# Mutating a minibinder against a DinB-like protein

The target is a DinB-like domain-containing protein from Granulicella.

Target sequence: MHPVLQKLQRELHDGLAGLSAEQTQTRRGPDKWNIQQIVEHLLLTYESTRLLVEGRIAKGTPTKAMPTVQQRLGQFVIVTMGRFPGGRISPVMVSPPEGTVRMMSAKELDARVAEELYPMDALFAEAERMWGPSRRCMTHGALGSMTAQQWRRFHFVHGEHHLRQILATRTVMGV

Starting binder sequence: MAFLFVLTPTSEEDFEDFLDVFLKFLKRRKDYFKKHPSELDKAIDWFYEQYEAFLERRRKRKK

Backbone model:
């Protein structure tokens, strides 16, 4: 797996370390996701990305779409500068379920992160092999079309943004 | 930086990719939606709003 995503996996592992299934149900405040929901949001973003890449590979062509001026600015801020703005409303496809779900410990969540990150990066590598590393492979719903490497950077920056939320929740818990 | 989160698909190719992912999301979460049918209605309404926004952006680009 690409080193940037290996770093993300290690950071998420360290941020979750030692949490029981009950502890992952803690929120840092009202109307905030609990720790498991934050991780489930990340897992859904990896799944959505994998489905987009799989679809493009199955069609045999990368996206023809070019980013708008506003989308290029967003790509620069998030992917190049590494700054992820907070306070966004997540698309439905990457929103964690609100109802009763099986509680997961740090160990279970770590396993789920690995199960999604490795196959997603394998598809990024396949897209690069098929179309070259400079070709925009598929479109992000908000940021526009990006290369596989820009997608890896996006997931890293986005992942660290949510890791800060996990760490803030641990601070509230005293653990 | 707030305007970064108002972006939507602007081409038919992108919207079709987006639709495929949405349909797979619905399929993968079908058991949840059986237990929470109002959540399915909300998801479908949200997607229809995305489709209407896409059509509006395409119409503006033709002018």
């Amino acid at each position: 797996m690409h080193p940037v995503l290996q770093k993300l996996q290690r950071e998420l592992h360290d941020g979750l370390a030692g949490l029981s299934a009950e502890q992952t149900q803690t929120r840092r405040g009202p109307d905030k996701w609990n720790i498991q929901q934050i991780v489930e949001h990340l897992l859904l973003t990896y799944e959505s990305t994998r489905l987009l890449v799989e679809g493009r590979i199955a069609k045999g062509t990368p996206t023809k779409a070019m980013p708008t001026v506003q989308q290029r600015l967003g790509q620069f801020v998030i992917v190049t500068m590494g700054r992820f703005p907070g306070g966004r409303i997540s698309p439905v496809m990457v929103s964690p379920p609100e109802g009763t779900v099986r509680m997961m410990s740090a160990k279970e969540l770590d396993a789920r992160v690995a199960e999604e990150l490795y196959p997603m990066d394998a598809l990024f590598a396949e897209a690069e092999r098929m179309w070259g590393p400079s070709r925009r492979c598929m479109t992000h719903g908000a940021l526009g079309s990006m290369t596989a490497q820009q997608w890896r950077r996006f997931h890293f920056v986005h992942g660290e943004h949510h890791l800060r939320q996990i760490l803030a929740t641990r601070t509230v818990m005293g653990v | 930086m707030a305007f970064l989160f108002v972006l939507t698909p602007t081409s038919e190719e992108d919207f079709e990719d987006f639709l495929d992912v949405f349909l797979k999301f619905l399929k993968r979460r079908k058991d949840y939606f059986k237990k929470h049918p109002s959540e399915l209605d909300k998801a479908i309404d949200w997607f229809y709003e995305q489709y209407e926004a896409f059509l509006e952006r395409r119409r503006k680009r033709k002018k």

All structures and binding outcomes here are computational predictions, and none has been measured.

## Asp14 to Ser

Asp14, in the binder's first helix, hydrogen-bonds to target Thr63 and Thr139 and rests against the latter. With Ser here, the mutant is predicted to bind worse than its parent, the best design so far. No reliable pose emerges, but shorter, uncharged Ser probably cannot bridge the threonines. Asp stays.

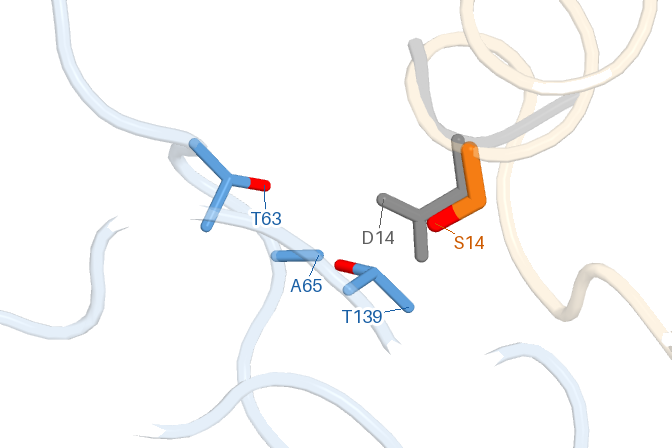
Asp14 to Ser near target Thr63, Ala65 and Thr139, with the old side chain gray, the new one orange and target residues blue. Only one of the repeated predictions is pictured each time, with dashes for its possible hydrogen bonds; some don't hold up in repeat predictions, and the text doesn't count them.

## Leu7 to Val

Leu7, in the binder's opening loop, only grazes target Gly141. Changing it to Val leaves predicted binding about the same. Val brushes target Pro91, Met93 and Gly141, and binder Val6 gains a backbone hydrogen bond to target Ala142, while other contacts lapse. These shifts may cancel, and Leu is retained.

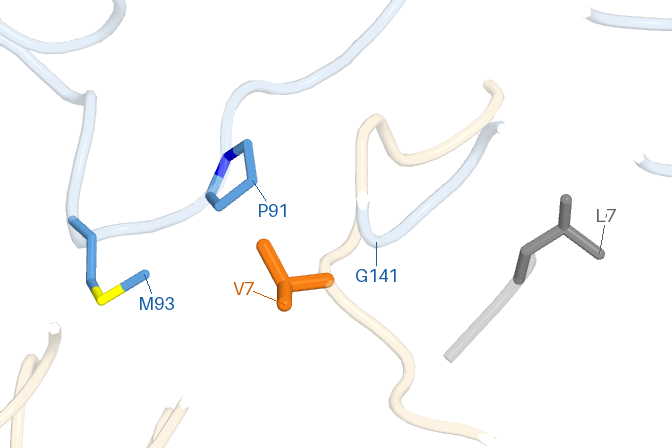
Leu7 to Val beside target Pro91, Met93 and Gly141.

## Asp17 to Gln

Binder Asp17, in the first helix, forms salt bridges with target Arg56 and Lys59. The Gln mutant is a poorer predicted binder and is dropped. Its placement is uncertain, though a neutral amide would be expected to pair less well with these basic residues.

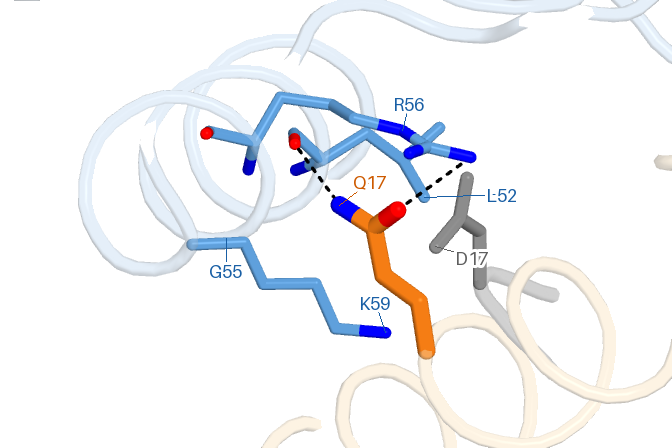
Asp17 to Gln near target Leu52, Gly55, Arg56 and Lys59.

## Arg29 to Ile

Farther along that helix, Arg29 hydrogen-bonds to the backbone of target Ser95 and lies against target Pro97. With Ile, the design is predicted to bind worse, and it has no trustworthy pose. A short, branched hydrocarbon cannot donate that hydrogen bond, which may explain the loss.

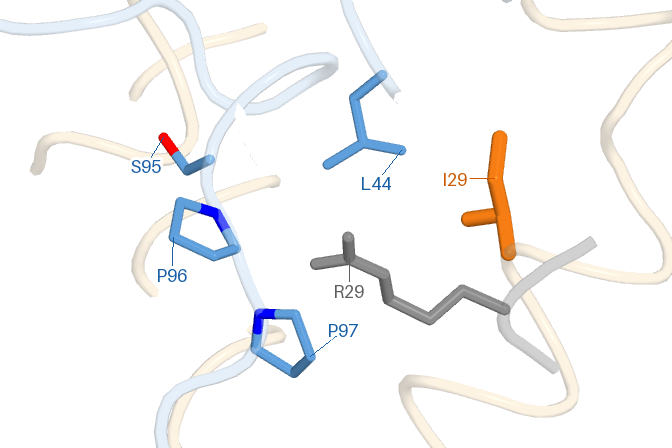
Arg29 to Ile near target Leu44, Ser95, Pro96 and Pro97.

## Arg29 to Asn

The same arginine, which reaches target Ser95 and Pro97, now becomes Asn. This mutant is also a poorer predicted binder, with its position unresolved. Asn can donate hydrogen bonds, so polarity alone seems insufficient without arginine's length or charge.

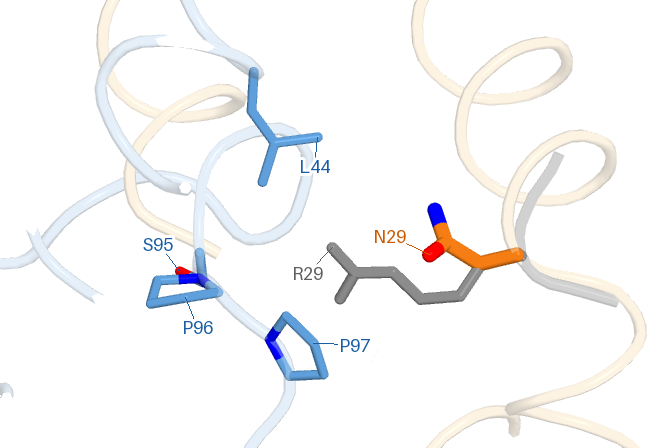
Arg29 to Asn, with target Leu44, Ser95, Pro96 and Pro97.

## Arg29 to Leu

Leu next replaces the arginine facing target Ser95 and Pro97. The mutant is predicted to bind worse, again without a dependable pose. Hydrophobic bulk apparently cannot substitute for a long, charged donor, and the parent keeps Arg29.

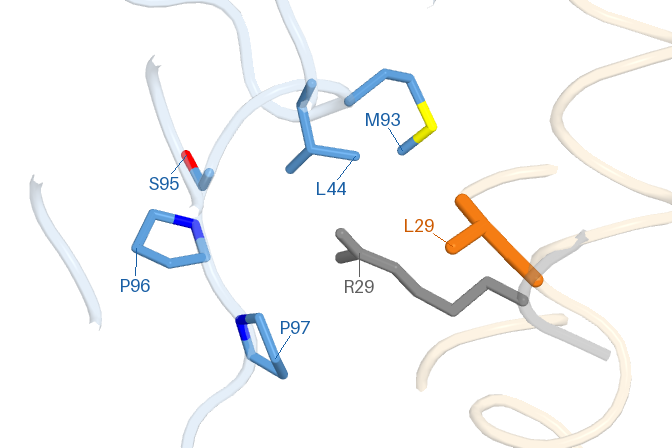
Arg29 to Leu near target Leu44, Met93, Ser95, Pro96 and Pro97.

## Glu13 to Leu

Glu13, in the binder's first helix, lies against target Arg56 and forms a salt bridge with it. It also hydrogen-bonds to target Thr63 and the Lys64 backbone. Leu makes a poorer predicted binder and is rejected. The complex cannot be modelled with confidence, but Leu offers none of these polar interactions, a likely cause.

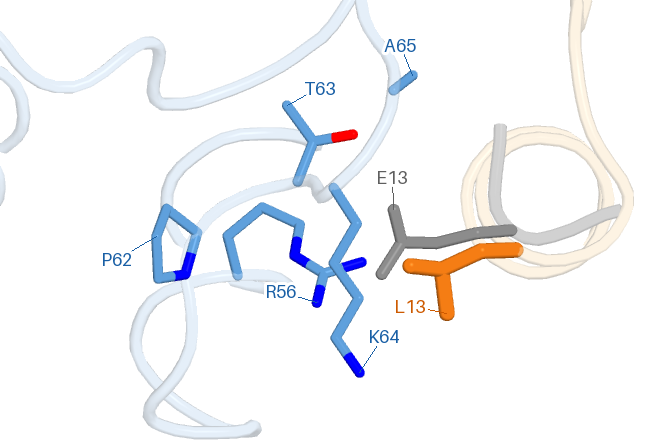
Glu13 to Leu near target Arg56, Pro62, Thr63, Lys64 and Ala65.

## Asp14 to Leu

Binder Asp14, the partner of target Thr63 and Thr139, now becomes Leu. This mutant is predicted to bind worse and yields no reliable pose. Leu roughly preserves the shape and Ser preserved some polarity, so together they suggest that the carboxylate itself matters. Asp remains.

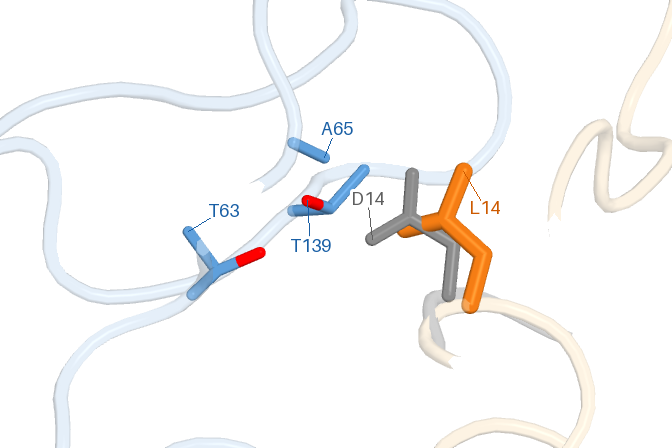
Asp14 to Leu beside target Thr63, Ala65 and Thr139.

## Phe5 to Leu

In the binder's opening loop, Phe5 rests on target Phe84, Pro85 and Arg88. The Leu mutant is predicted to bind about as well as the parent. Leu still meets target Arg88 but otherwise turns to Pro91 and Ala142, so one nonpolar patch seems to replace another. Phe is kept.

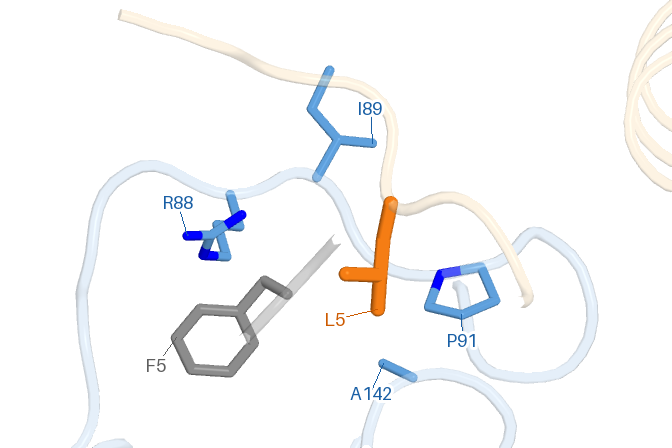
Phe5 to Leu near target Arg88, Ile89, Pro91 and Ala142.

## Phe18 to Trp

Phe18, in the binder's first helix, makes only glancing contact with target Met93. Trp brings no clear change in predicted binding. The larger ring settles against target Gly141, while binder Arg29 loses its hydrogen bond to target Ser95, perhaps offsetting the gain. The parent stands.

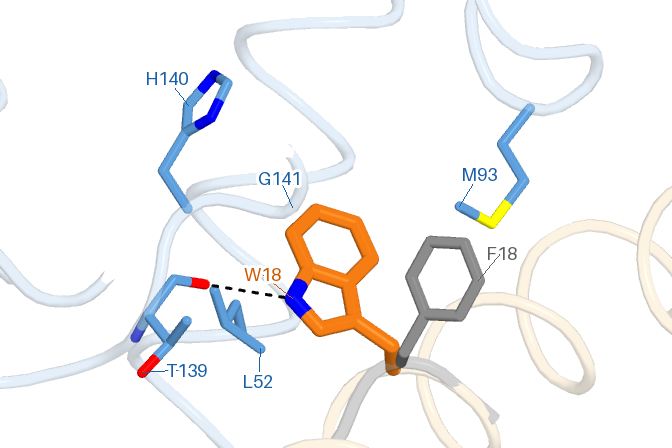
Phe18 to Trp among target Leu52, Met93, Thr139, His140 and Gly141.

## Ala2 to Lys

Ala2, near the start of the binder's opening loop, has no lasting contact with the target. With Lys here, the mutant is predicted to bind better and becomes the parent.

Lys2 lies against target Ile89 and makes a backbone-to-backbone hydrogen bond with target Arg88. Binder Phe3 and Phe5 form similar bonds with Ile89, and binder Leu4 leans on it. The benefit probably comes from this stretch aligning along the target loop, since no salt bridge to the lysine appears.

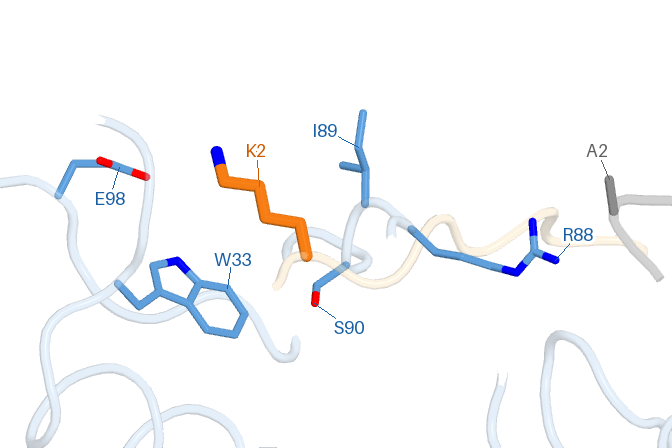
Ala2 to Lys near target Trp33, Arg88, Ile89, Ser90 and Glu98.

## Phe25 to Met

Phe25, in the binder's first helix, sits on target Val92 and Met93. The Met mutant is a better predicted binder and is carried forward.

Met25 keeps target Met93 and reaches Leu44, Glu47, Ser48 and Leu51 on a target helix. Its flexible chain may fit between helix and loop better than a rigid ring. Binder Asp17 now touches target Leu52, while binder Arg29 leaves target Pro97 for Leu44 and the Met93 backbone. Binder Phe5 loses its backbone bond to target Ile89.

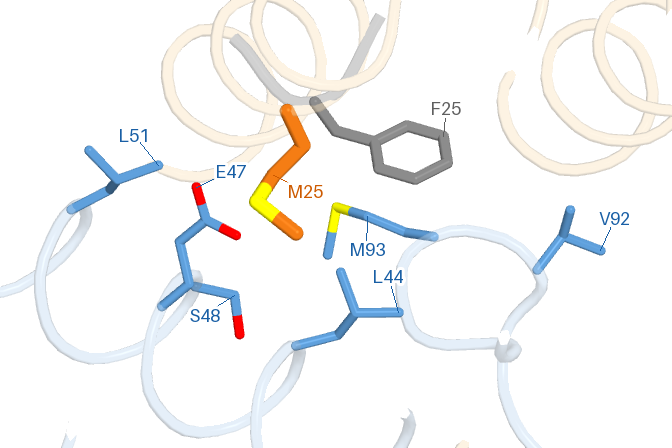
Phe25 to Met among target Leu44, Glu47, Ser48, Leu51, Val92 and Met93.

## Arg28 to Asn

Binder Arg28, in the first helix, lies against target Glu47 and forms a salt bridge with it, but is also close to the like charge of target Arg50. With Asn, the design is predicted to bind far better, making it the new parent.

Asn28 hydrogen-bonds to Glu47, and binder Arg29 takes over the salt bridge, leaving target Leu44 and Met93. Binder Tyr32 gains contacts with target Val101 and the Gly99 backbone, although binder Met25 loses target Leu51. The neutral amide plausibly relieves repulsion from Arg50 while freeing Glu47 for the neighboring arginine.

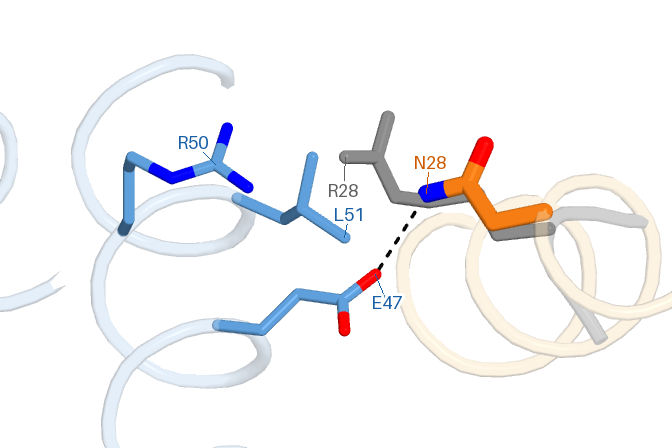
Arg28 to Asn beside target Glu47, Arg50 and Leu51.

## Met1 to Leu

Met1, at the binder's tip, has no persistent target contact. Predicted binding is essentially unchanged with Leu, so Met stays. Leu finds no steady partner either, consistent with a position outside the interface, though binder Thr8 loses a backbone bond to target Gly141.

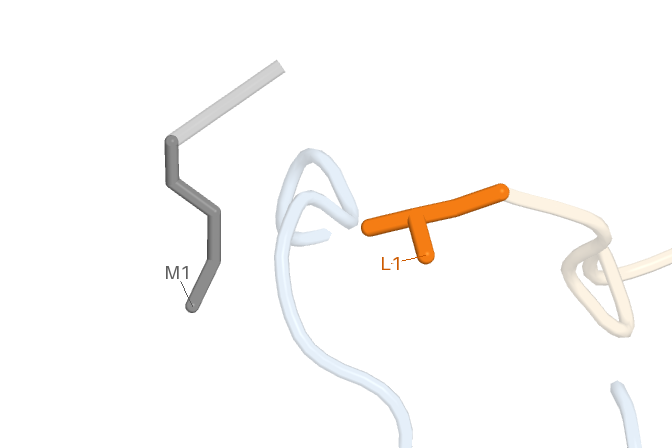
Met1 to Leu, with no target residue near enough to draw.

## Phe18 to Tyr

In the current parent, Phe18 rests on target Met93. The Tyr mutant is a comparable predicted binder and is not adopted. Tyr touches target Leu52 and hydrogen-bonds to the backbones of target Thr139 and Gly141. Meanwhile, binder Leu4 and Asp17 lose their packing against target Ile89 and Leu52, respectively. As with Trp, new contacts seem to be traded for old ones.

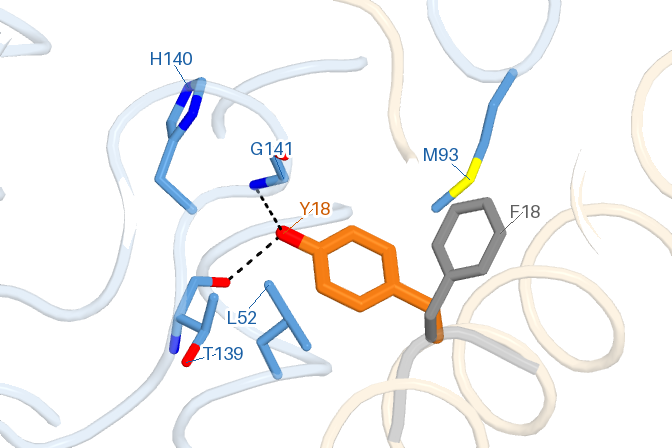
Phe18 to Tyr among target Leu52, Met93, Thr139, His140 and Gly141.

## Thr8 to Gln

Thr8, in the binder's opening loop, hydrogen-bonds to target Gln71 and, through both side chain and backbone, to the target Gly141 backbone. With Gln, the design is predicted to bind about equally well, and Thr is retained. Only the backbone-to-backbone bond survives, and binder Lys2 and Leu4 slip off target Ile89. The contacts do not explain why these losses cost so little.

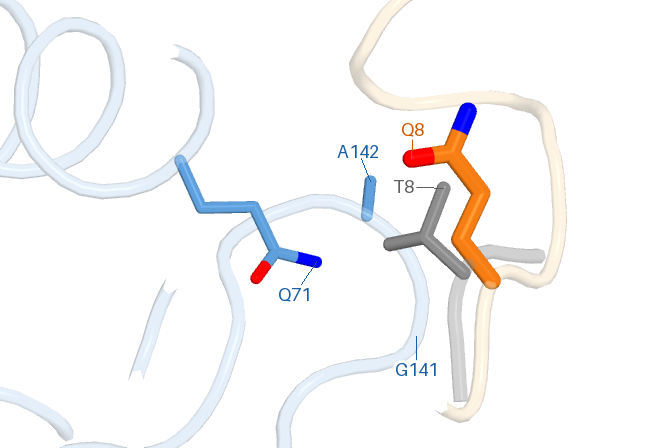
Thr8 to Gln near target Gln71, Gly141 and Ala142.

## Arg29 to Ala

Binder Arg29 now forms the salt bridge with target Glu47. Trimming it to Ala gives a far poorer predicted binder, which is discarded. Ala makes no steady contact, and losses elsewhere include binder Tyr32's hydrogen bond to target Gly99. Although Arg29's partner has changed since the Ile, Asn and Leu mutants, every substitution points to a need for a long, positively charged side chain.

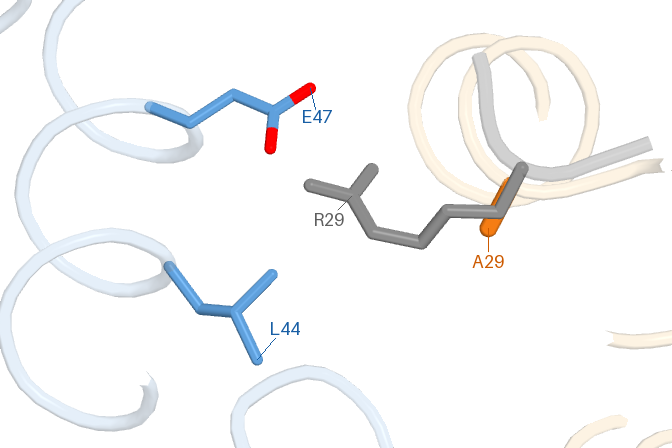
Arg29 to Ala near target Leu44 and Glu47.

## Val6 to Glu

Val6, in the binder's opening loop, has no regular target partner. The Glu mutant is predicted to bind much like the parent, so Val stays. Glu merely skims target Gly141 and Ala142, and its charge apparently finds nothing to pair with. Binder Phe18 and Lys42 gain contacts with target Gly141 and Val92, respectively, without evident benefit.

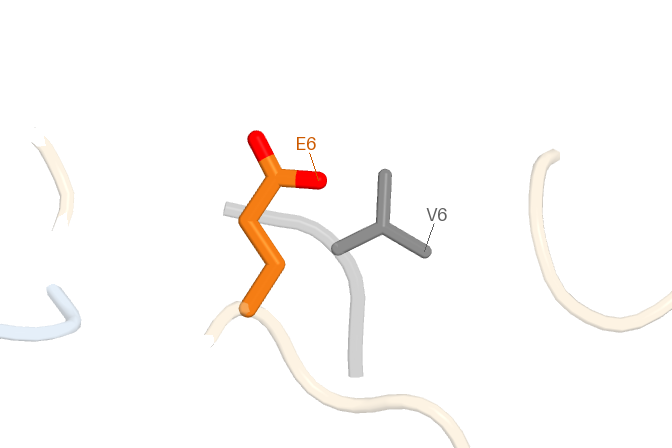
Val6 to Glu, with no target residue close enough to show.

## What the predictions favor

The best design carries Ala2 to Lys, Phe25 to Met and Arg28 to Asn. It is predicted to bind far better than the starting design, with a confidently modelled interface.

Final binder sequence: MKFLFVLTPTSEEDFEDFLDVFLKMLKNRKDYFKKHPSELDKAIDWFYEQYEAFLERRRKRKK

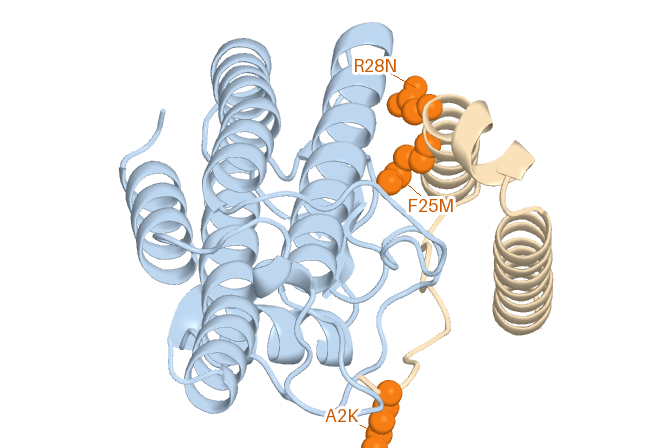
The final complex, with the target pale blue, the binder pale orange and side chains that differ from the start as orange spheres.

The predictions favor an acidic cluster on the binder's first helix: Glu13 for target Arg56 and the Lys64 backbone, Asp14 for target Thr63 and Thr139, and Asp17 for target Arg56 and Lys59. Every neutral replacement tried there is predicted to bind worse.

The middle of that helix suits nonpolar side chains. Binder Val21 covers target Ser48, Leu51 and Leu52, while binder Phe18, Phe22 and Met25, with Trp46 from the second helix, gather around target Met93. Flexible Met is preferred to Phe at position 25, whereas larger aromatics at 18 add no clear benefit.

Near target Glu47, the favored binder pair is a short, neutral amide at 28 and Arg at 29. Beyond them, binder Tyr32, His36, Glu39 and Lys42 engage the target loop from Pro97 to Val101, though none is tested by mutation. At the other end, Lys2 appears to help the opening loop lie along target Ile89, and the changes tried at binder positions 1 and 5 through 8 matter little.

The predictions argue against neutralizing the acidic cluster, shortening Arg29, or placing a positive charge next to target Arg50.